# Reading a nanobody interface on a bacterial dehydratase

The target is hydroxymyristoyl-ACP dehydratase from Bacteroidales, an enzyme of fatty acid synthesis. The sequence shown may be just one domain of it.

Target sequence: MDNIVDLIPQRAPIIMVDEFMGMEGNHSKTRLLVKEENIFVNDGLLTECGLIEHIAQSAAARVGFIFKHKNLPIPIGYIGAVNDFILLSNPKKGDLIVTDIEIITEVLNITLIQAHCYVENELVASSKMKIFLETNEA

The binder is a nanobody, with three variable loops called CDR1, CDR2 and CDR3.

Starting design: QVQLQESGGGLVQAGGSLRLSCAASGNISSLLFVGWYRQAPGKEREFVAGILGSGTYYADSVKGRFTISRDNAKNTVYLQMNSLKPEDTAVYYCAATRAGAWYMYWGQGTQVTVSS

The predicted pose of the binder on its target:
């Protein structure tokens, strides 16, 4: 199992993914235990900003996994748009979030993903995101 | 694209103070997170202090001694380090990220040496 810091560039205290759980086909899964001390937790609840960051880092972890296992440099990427964000409930401290990232479309340097976030197998949030990969200019 | 340049490091006696500066080439007010990390010889890089939105955050080992601040007009982040100890000796790095970005911007580092 890969260490998350080998897959994504974020470091404590802004890491919002504990583990990349793997991928199959166009799906990947990540998890995050919501801790009280998480800097995106306010009054015991994970904020929308923190949840969006978690989704973004989950997508980055998939890309990091793919490139690392091809022995290639992990590309730089950006969230270009967040669409259809739906928050059904705010995860709270102690919750374990399991997030599915599905690749909808890949065209050139643009990837559209669908994210579904679950706590105890109940959907708590979903969103689509457009992700842009930069060309490597070292 | 944000480029970060640290300055203000040096040699100081235990109990002394230093102020580190991190000049940014981009608008720091638009960043999700800006902060300071440090790496001592033979150790992994560790978080020191950071700003997320309007909040400030500190590693337990520096609480009460270090203060992070930013000056958006000067596009600069500061780390005021007081009551320095030999264990604070390290290379200090400025770091930043935007919301949803898959990278962290890092500076080149500045050496802080605290002699007993």
């Amino acid at each position: 199992m890969d260490n998350i810091v080998d897959l994504i560039p974020q470091r404590a205290p802004i890491i919002m993914v504990d583990e990349f759980m793997g991928m199959e086909g166009n799906h990947s899964k990540t998890r995050l235990l919501v801790k009280e001390e998480n800097i995106f937790v306010n009054d015991g609840l994970l904020t929308e900003c923190g949840l969006i960051e978690h989704i973004a880092q989950s997508a980055a972890a998939r890309v990091g996994f793919i490139f690392k296992h091809k022995n290639l440099p992990i590309p730089i990427g950006y969230i270009g748009a967040v669409n259809d964000f739906i928050l059904l409930s705010n995860p709270k401290k102690g919750d374990l979030i399991v997030t599915d990232i599905e690749i909808i479309t890949e065209v050139l340097n643009i990837t559209l993903i669908q994210a579904h976030c679950y706590v105890e197998n109940e959907l708590v949030a979903s969103s689509k995101m457009k992700i842009f990969l930069e060309t490597n200019e070292a | 694209q944000v480029q970060l340049q640290e300055s203000g490091g040096g040699l100081v006696q235990a109990g002394g103070s230093l102020r580190l500066s991190c000049a940014a080439s981009g608008n720091i007010s638009s960043l999700l997170f800006v902060g300071w990390y440090r790496q001592a010889p033979g150790k992994e890089r560790e978080f020191v202090a950071g700003i997320l939105g309007s909040g400030t955050y500190y590693a337990d080992s520096v609480k009460g001694r270090f203060t992070i601040s930013r000056d958006n007009a000067k596009n600069t982040v500061y780390l005021q380090m007081n009551s320095l100890k030999p264990e604070d000796t390290a290379v200090y790095y400025c770091a930043a990220t935007r919301a949803g970005a898959w990278y962290m911007y890092w500076g080149q580092g500045t050496q802080v040496t605290v002699s007993s």

Residues are numbered sequentially along each chain, not by an antibody convention. All structures and binding effects here are computed predictions, with no experimental measurement behind them.

The target's site includes a loop from Pro9 to Ile14, a loop bearing Ile39 and Phe40, and a helical stretch from Cys49 to Val63. Beside these lie Ile76 and strands carrying Gly77 to Ile79, Ile131 and Leu133. The binder starts with CDR1, CDR2 and two framework residues against the first two loops, while CDR3 reaches along the helix and strands.

## CDR3 beside the target's Ile76

Step 1. What happens with tyrosine in place of the binder's Ala101 and tryptophan in place of Tyr103?

Prediction: The design scores about level with the start, which remains the best design so far. Tyr101 gives up alanine's backbone hydrogen bond to the target's Gln10, but rests against Ile76 and Tyr78 and hydrogen-bonds to Glu134. Trp103 touches Ile76 as tyrosine did, and the binder's Met104 trades Ile14 for Arg11. Gains and losses may simply cancel.

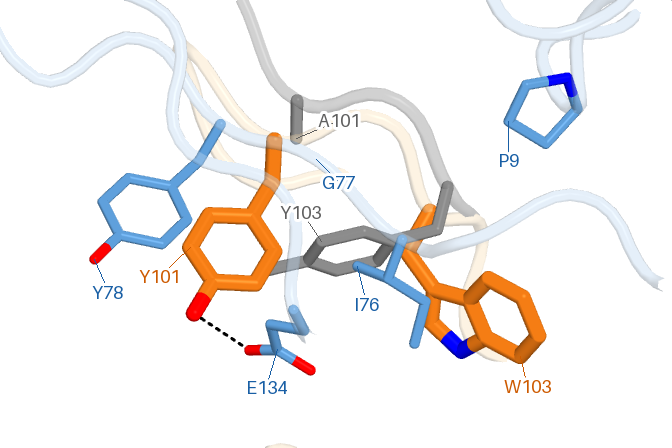
Tyrosine in place of Ala101 and tryptophan in place of Tyr103, with old side chains gray, new ones orange, and target residues including Ile76, Tyr78 and Glu134 blue. Only one of the repeated predictions is pictured each time, with dashes for its possible hydrogen bonds; a bond that most other predictions lack is treated as absent in the text.

## CDR1 and CDR2 on the target's loops

Step 2. How does the binder fare with valine in place of Phe33, in CDR1?

Prediction: It scores far below the best design so far, and the swap is dropped. Phe33 lies against the target's Pro13 and Ile14, whereas the valine variant has no reliable placement on the target. Valine is also hydrophobic, but probably too short to replace the ring.

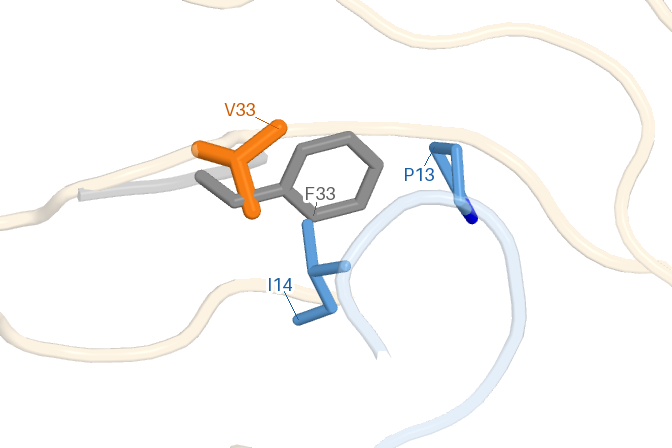
Valine in place of Phe33, with the target's Pro13 and Ile14.

Step 3. What follows from glutamate in place of Leu52, in CDR2?

Prediction: The swap is computed to be strongly unfavorable and is not kept. Leucine covers the target's Ile39 and Phe40; with glutamate, the model finds no convincing binding arrangement. A likely reason is the cost of stripping water from a negative charge beside two nonpolar side chains.

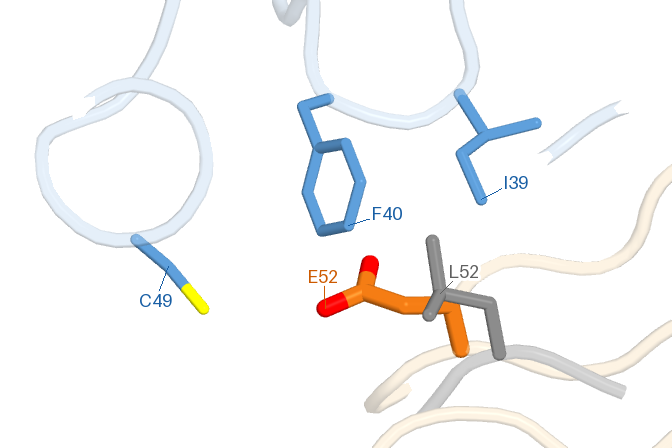
Glutamate in place of Leu52, with the target's Ile39, Phe40 and Cys49.

Step 4. And what about histidine in place of Leu52?

Prediction: The modelled interface improves, making this the best design so far. His52 touches the same target residues, Ile39 and Phe40, so the contacts alone do not explain the gain. Its flat ring may fit well there and, unlike glutamate, is usually uncharged.

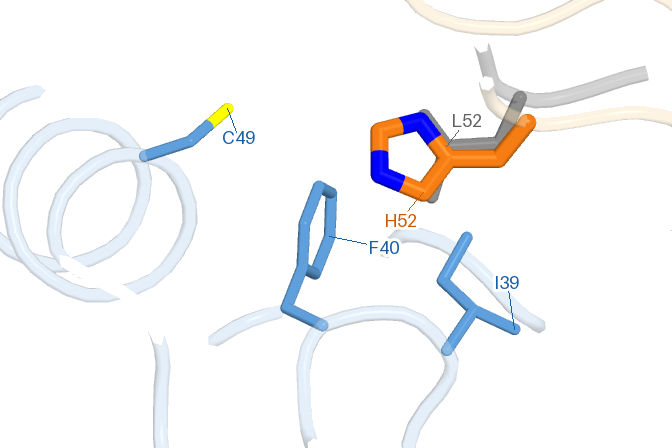
Histidine in place of Leu52, with the target's Ile39, Phe40 and Cys49.

Step 5. What does phenylalanine in place of the binder's Leu32 do?

Prediction: It is predicted to destabilize the complex greatly, so leucine stays. The ring retains leucine's contacts with the target's Phe40 and Glu53 and adds Cys49, but the binder's Thr97 loses touch with Ile14. The extra bulk may disturb neighboring packing.

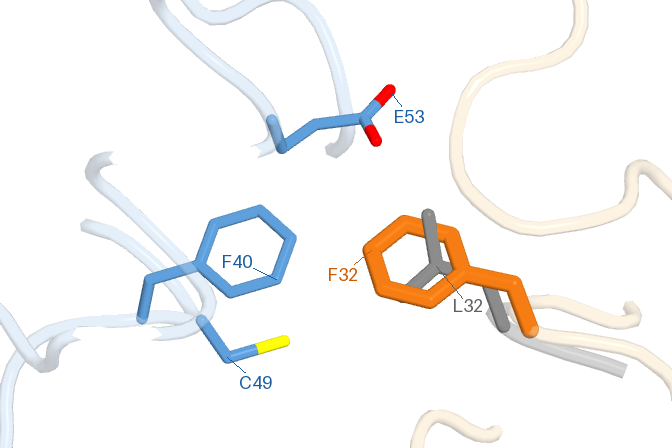
Phenylalanine in place of Leu32, with the target's Phe40, Cys49 and Glu53.

## CDR3 and CDR1 along the helix and strands

Step 6. How do leucine in place of Arg98 and methionine in place of Trp102, both in CDR3, work out?

Prediction: The pair scores below the best design so far and is set aside. Neither residue at 98 makes lasting contact with the target. Trp102 fills a pocket lined by the target's Ala59, Ala60, Val63, Gly77, Ile131 and Leu133. Methionine preserves the backbone hydrogen bond with Gly77 and adds Ile79, but loses Ala59, Val63, Leu133 and a hydrogen bond to the Ala56 backbone. Poorer filling is a plausible cause, though the swap at 98 could affect the loop's shape.

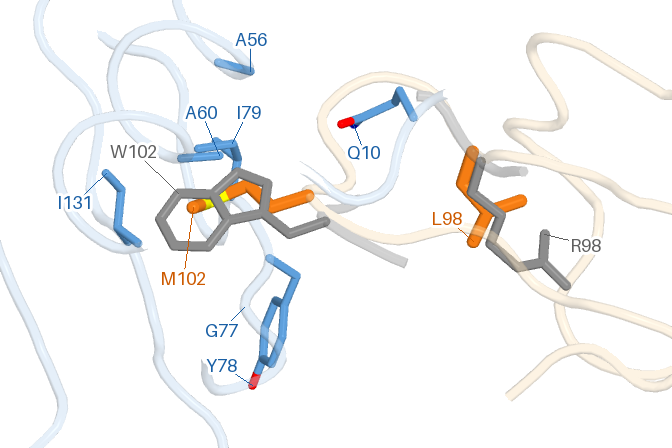
Methionine in place of Trp102 and leucine in place of Arg98, with target residues including Ala56, Ala60, Ile79 and Ile131.

Step 7. What comes of leucine in place of the binder's Ala99 and arginine in place of Tyr103?

Prediction: Together they are predicted to stabilize the complex greatly, and both enter the best design so far. Alanine only grazes the target's Glu53, while Leu99 settles against both Ile52 and Glu53. Arg103 maintains contact with Ile76 and forms a salt bridge with Glu134. Added nonpolar packing and charge pairing could each help, and this step cannot separate them.

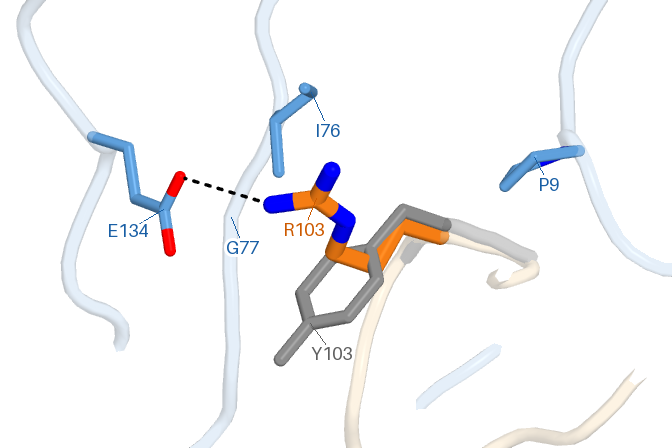
Arginine in place of Tyr103, with the target's Pro9, Ile76, Gly77 and Glu134.

Step 8. What is the effect of valine in place of the binder's Leu32 and glutamate in place of Gly100?

Prediction: The modelled interface deteriorates sharply, and neither swap is kept. Leu32 rests on the target's Phe40 and Glu53, and Gly100 hydrogen-bonds through its backbone to Glu53 and Ile79. The variant cannot be placed with confidence. Glutamate may crowd the site and repel Glu53, while valine may fall short of Phe40.

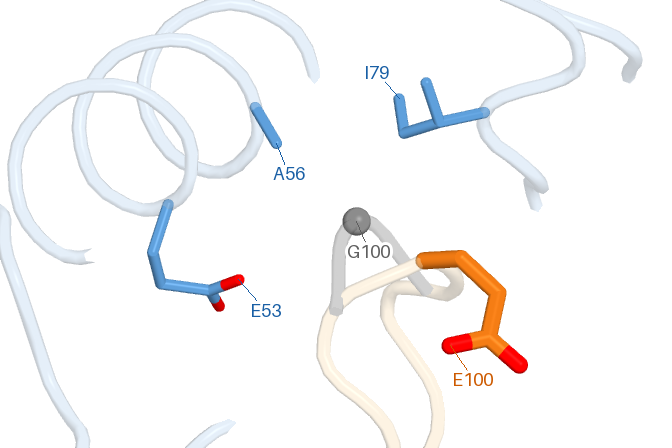
Glutamate in place of Gly100, with the target's Glu53, Ala56 and Ile79.

Step 9. How does the pocket respond to phenylalanine in place of the binder's Trp102?

Prediction: The variant scores above the best design so far and takes over. Phe102 loses the target's Val63 and the hydrogen bond to Ala56, but gains Ile79 and holds the other pocket contacts, including the backbone bond with Gly77. The binder's Met104 also regains contact with Pro9. Unlike methionine, phenylalanine still reaches Ala59 and Leu133, suggesting that nonpolar fit matters more here than tryptophan's extra hydrogen bond.

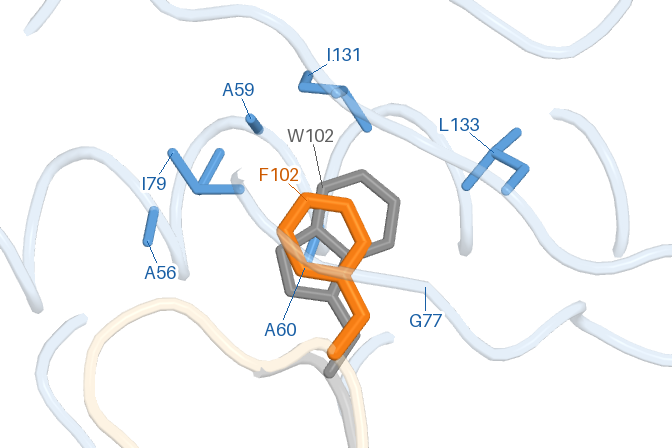
Phenylalanine in place of Trp102, with target residues including Ala59, Ala60, Ile79, Ile131 and Leu133.

Step 10. Where do valine in place of the binder's Leu32 and isoleucine in place of Phe102 lead?

Prediction: The combination is computed to be highly unfavorable and is discarded. Val32 loses the target's Phe40 and Glu53 and only brushes Cys49, which the binder's Leu99 now contacts. Ile102 keeps the bond with Gly77 but misses Ala59 and Leu133. Both smaller side chains appear to leave space unfilled, so either could be responsible.

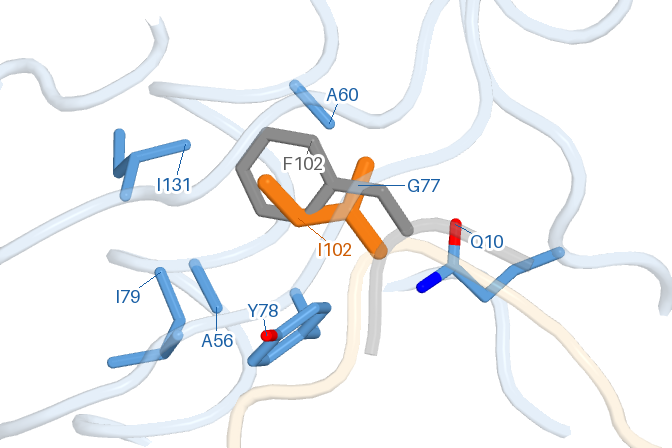
Isoleucine in place of Phe102, with target residues including Ala60, Gly77, Ile79 and Ile131.

## Across the CDR3 loop

Step 11. What changes with methionine in place of the binder's Thr97?

Prediction: The design scores far below the best design so far, and threonine stays. Met97 keeps threonine's contact with the target's Ile14 and adds Gln10 and Glu53, while the binder's Tyr57 gains a hydrogen bond to the Ile39 backbone. These additions do not account for the drop. Perhaps the longer chain crowds its polar neighbors.

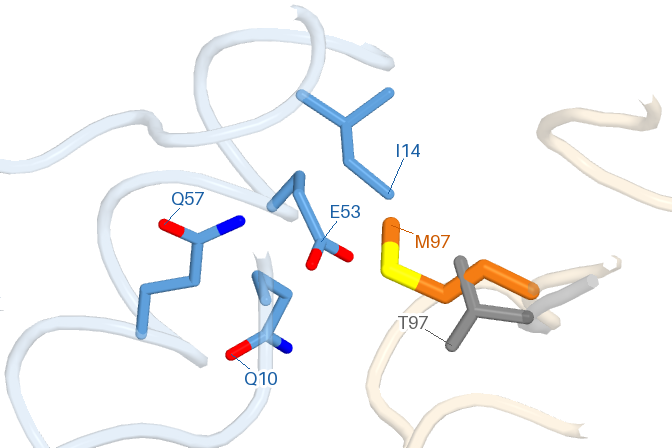
Methionine in place of Thr97, with the target's Gln10, Ile14, Glu53 and Gln57.

Step 12. What results from isoleucine in place of the binder's Leu99 and proline in place of Arg103?

Prediction: The pair is predicted to destabilize the complex severely and is not carried forward. Beforehand, Leu99 lies against the target's Ile52 and Glu53, and Arg103 against Ile76, its salt bridge no longer evident. Afterward, no trustworthy arrangement emerges. Isoleucine branches close to the backbone and proline restricts it, so either might distort CDR3.

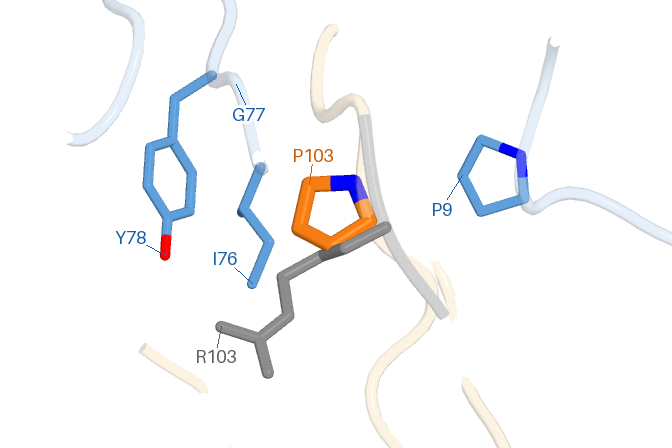
Proline in place of Arg103, with the target's Pro9, Ile76, Gly77 and Tyr78.

Step 13. How does the binder do with histidine in place of Phe102 and phenylalanine in place of Arg103?

Prediction: The modelled interface deteriorates greatly, and both swaps are dropped. His102 hydrogen-bonds to the backbones of the target's Ala56 and Gly77, but loses Ala59, Ile79, Ile131 and Leu133. Phe103 touches Ile76 as arginine did. A small polar ring probably suits this greasy pocket poorly, though removing arginine may contribute.

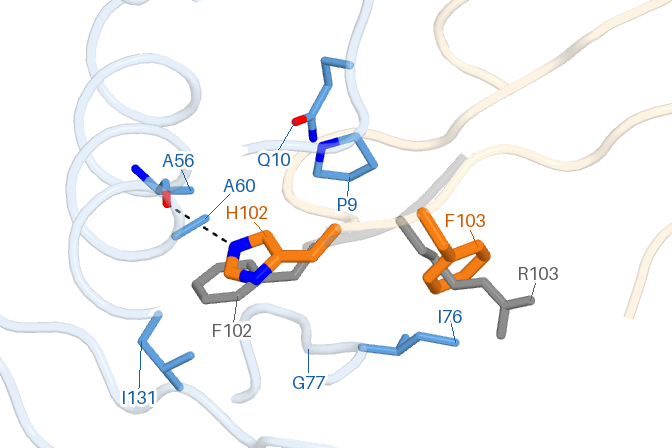
Histidine in place of Phe102 and phenylalanine in place of Arg103, with target residues including Ala56, Ala60, Ile76 and Ile131.

Step 14. What about proline in place of the binder's Phe102?

Prediction: It scores far below the best design so far, so phenylalanine remains. The variant's position on the target becomes uncertain. Proline lacks both the reach to fill the pocket and a backbone NH, which could cost the bond with the target's Gly77.

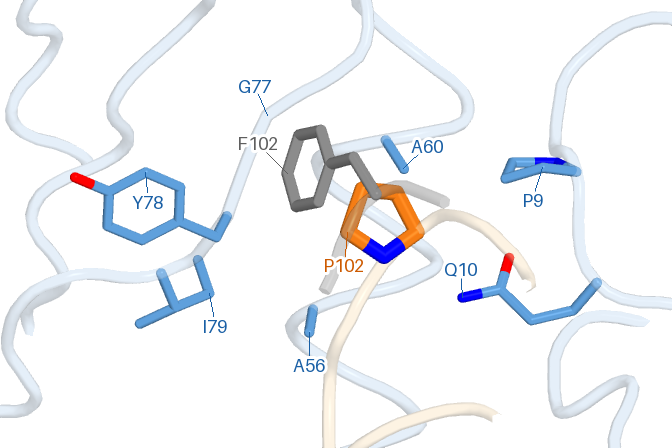
Proline in place of Phe102, laid onto the earlier design's pose, with target residues including Ala56, Ala60, Gly77 and Ile79.

Step 15. What happens with isoleucine in place of the binder's Gly100?

Prediction: This swap is computed to be very unfavorable, and glycine stays. Ile100 preserves the hydrogen bonds to the target's Glu53 and Ile79 and adds packing against Ile52, Ala56 and Ile79. However, the binder's Leu99 loses Ile52. The new side chain may displace its neighbor or strain a backbone shape that glycine adopts easily.

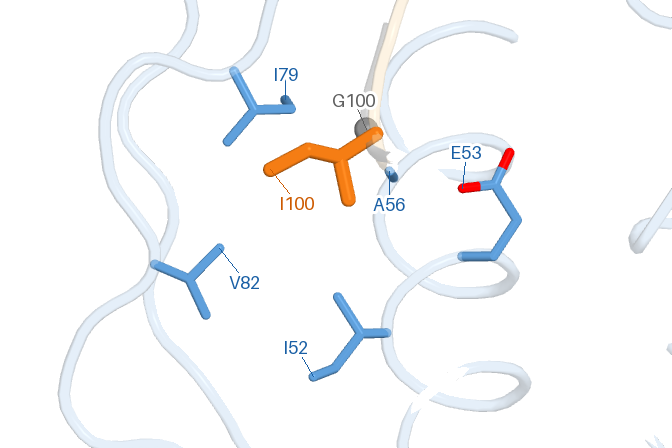
Isoleucine in place of Gly100, with target residues including Ile52, Glu53, Ala56 and Ile79.

## What this target wants from a binder

The overall best is the design from step 9, carrying His52, Leu99, Phe102 and Arg103. It scores far above the start, and its interface is modelled with confidence.

Final design: QVQLQESGGGLVQAGGSLRLSCAASGNISSLLFVGWYRQAPGKEREFVAGIHGSGTYYADSVKGRFTISRDNAKNTVYLQMNSLKPEDTAVYYCAATRLGAFRMYWGQGTQVTVSS

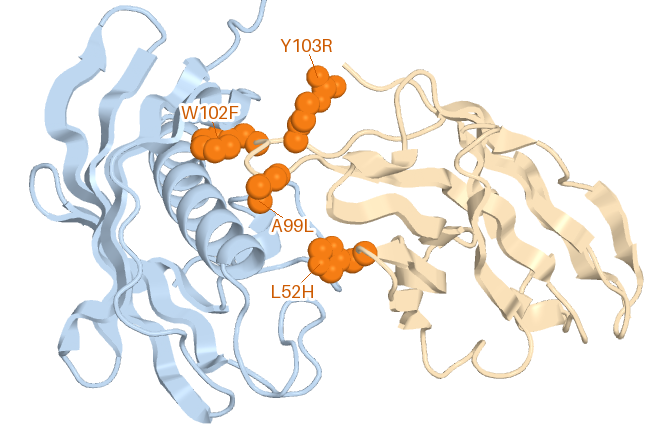
The whole final complex, with the target pale blue, the binder pale orange and the side chains that differ from the start as orange spheres.

The predictions favor a CDR3 anchored by a nonpolar aromatic ring at 102, preferably phenylalanine, reaching the target's Ala59, Ile79, Ile131 and Leu133. Backbone hydrogen bonds from binder positions 100 to 102 hold the loop to the target's Glu53, Ile79, Gln10 and Gly77. Glycine is preferred at 100 and compact threonine at 97. Leucine at 99, against the target's helix, and arginine at 103, beside Ile76, are favored as a pair.

Outside CDR3, the predictions favor leucine at 32 against the target's Phe40 and Glu53, phenylalanine at 33 over Pro13 and Ile14, and histidine at 52 over Ile39 and Phe40. The binder's Tyr37, Phe47, Tyr57 and Met104 also make contact but are never varied.

The predictions disfavor negative charge at 52, a short side chain at 33, added bulk at 32, 97 or 100, and proline at 102. Smaller or more polar residues at 102, and valine at 32, also look risky, though they appear only in paired swaps. Several variants gain contacts yet score far lower, so fit appears to matter more than how much of the target a side chain touches.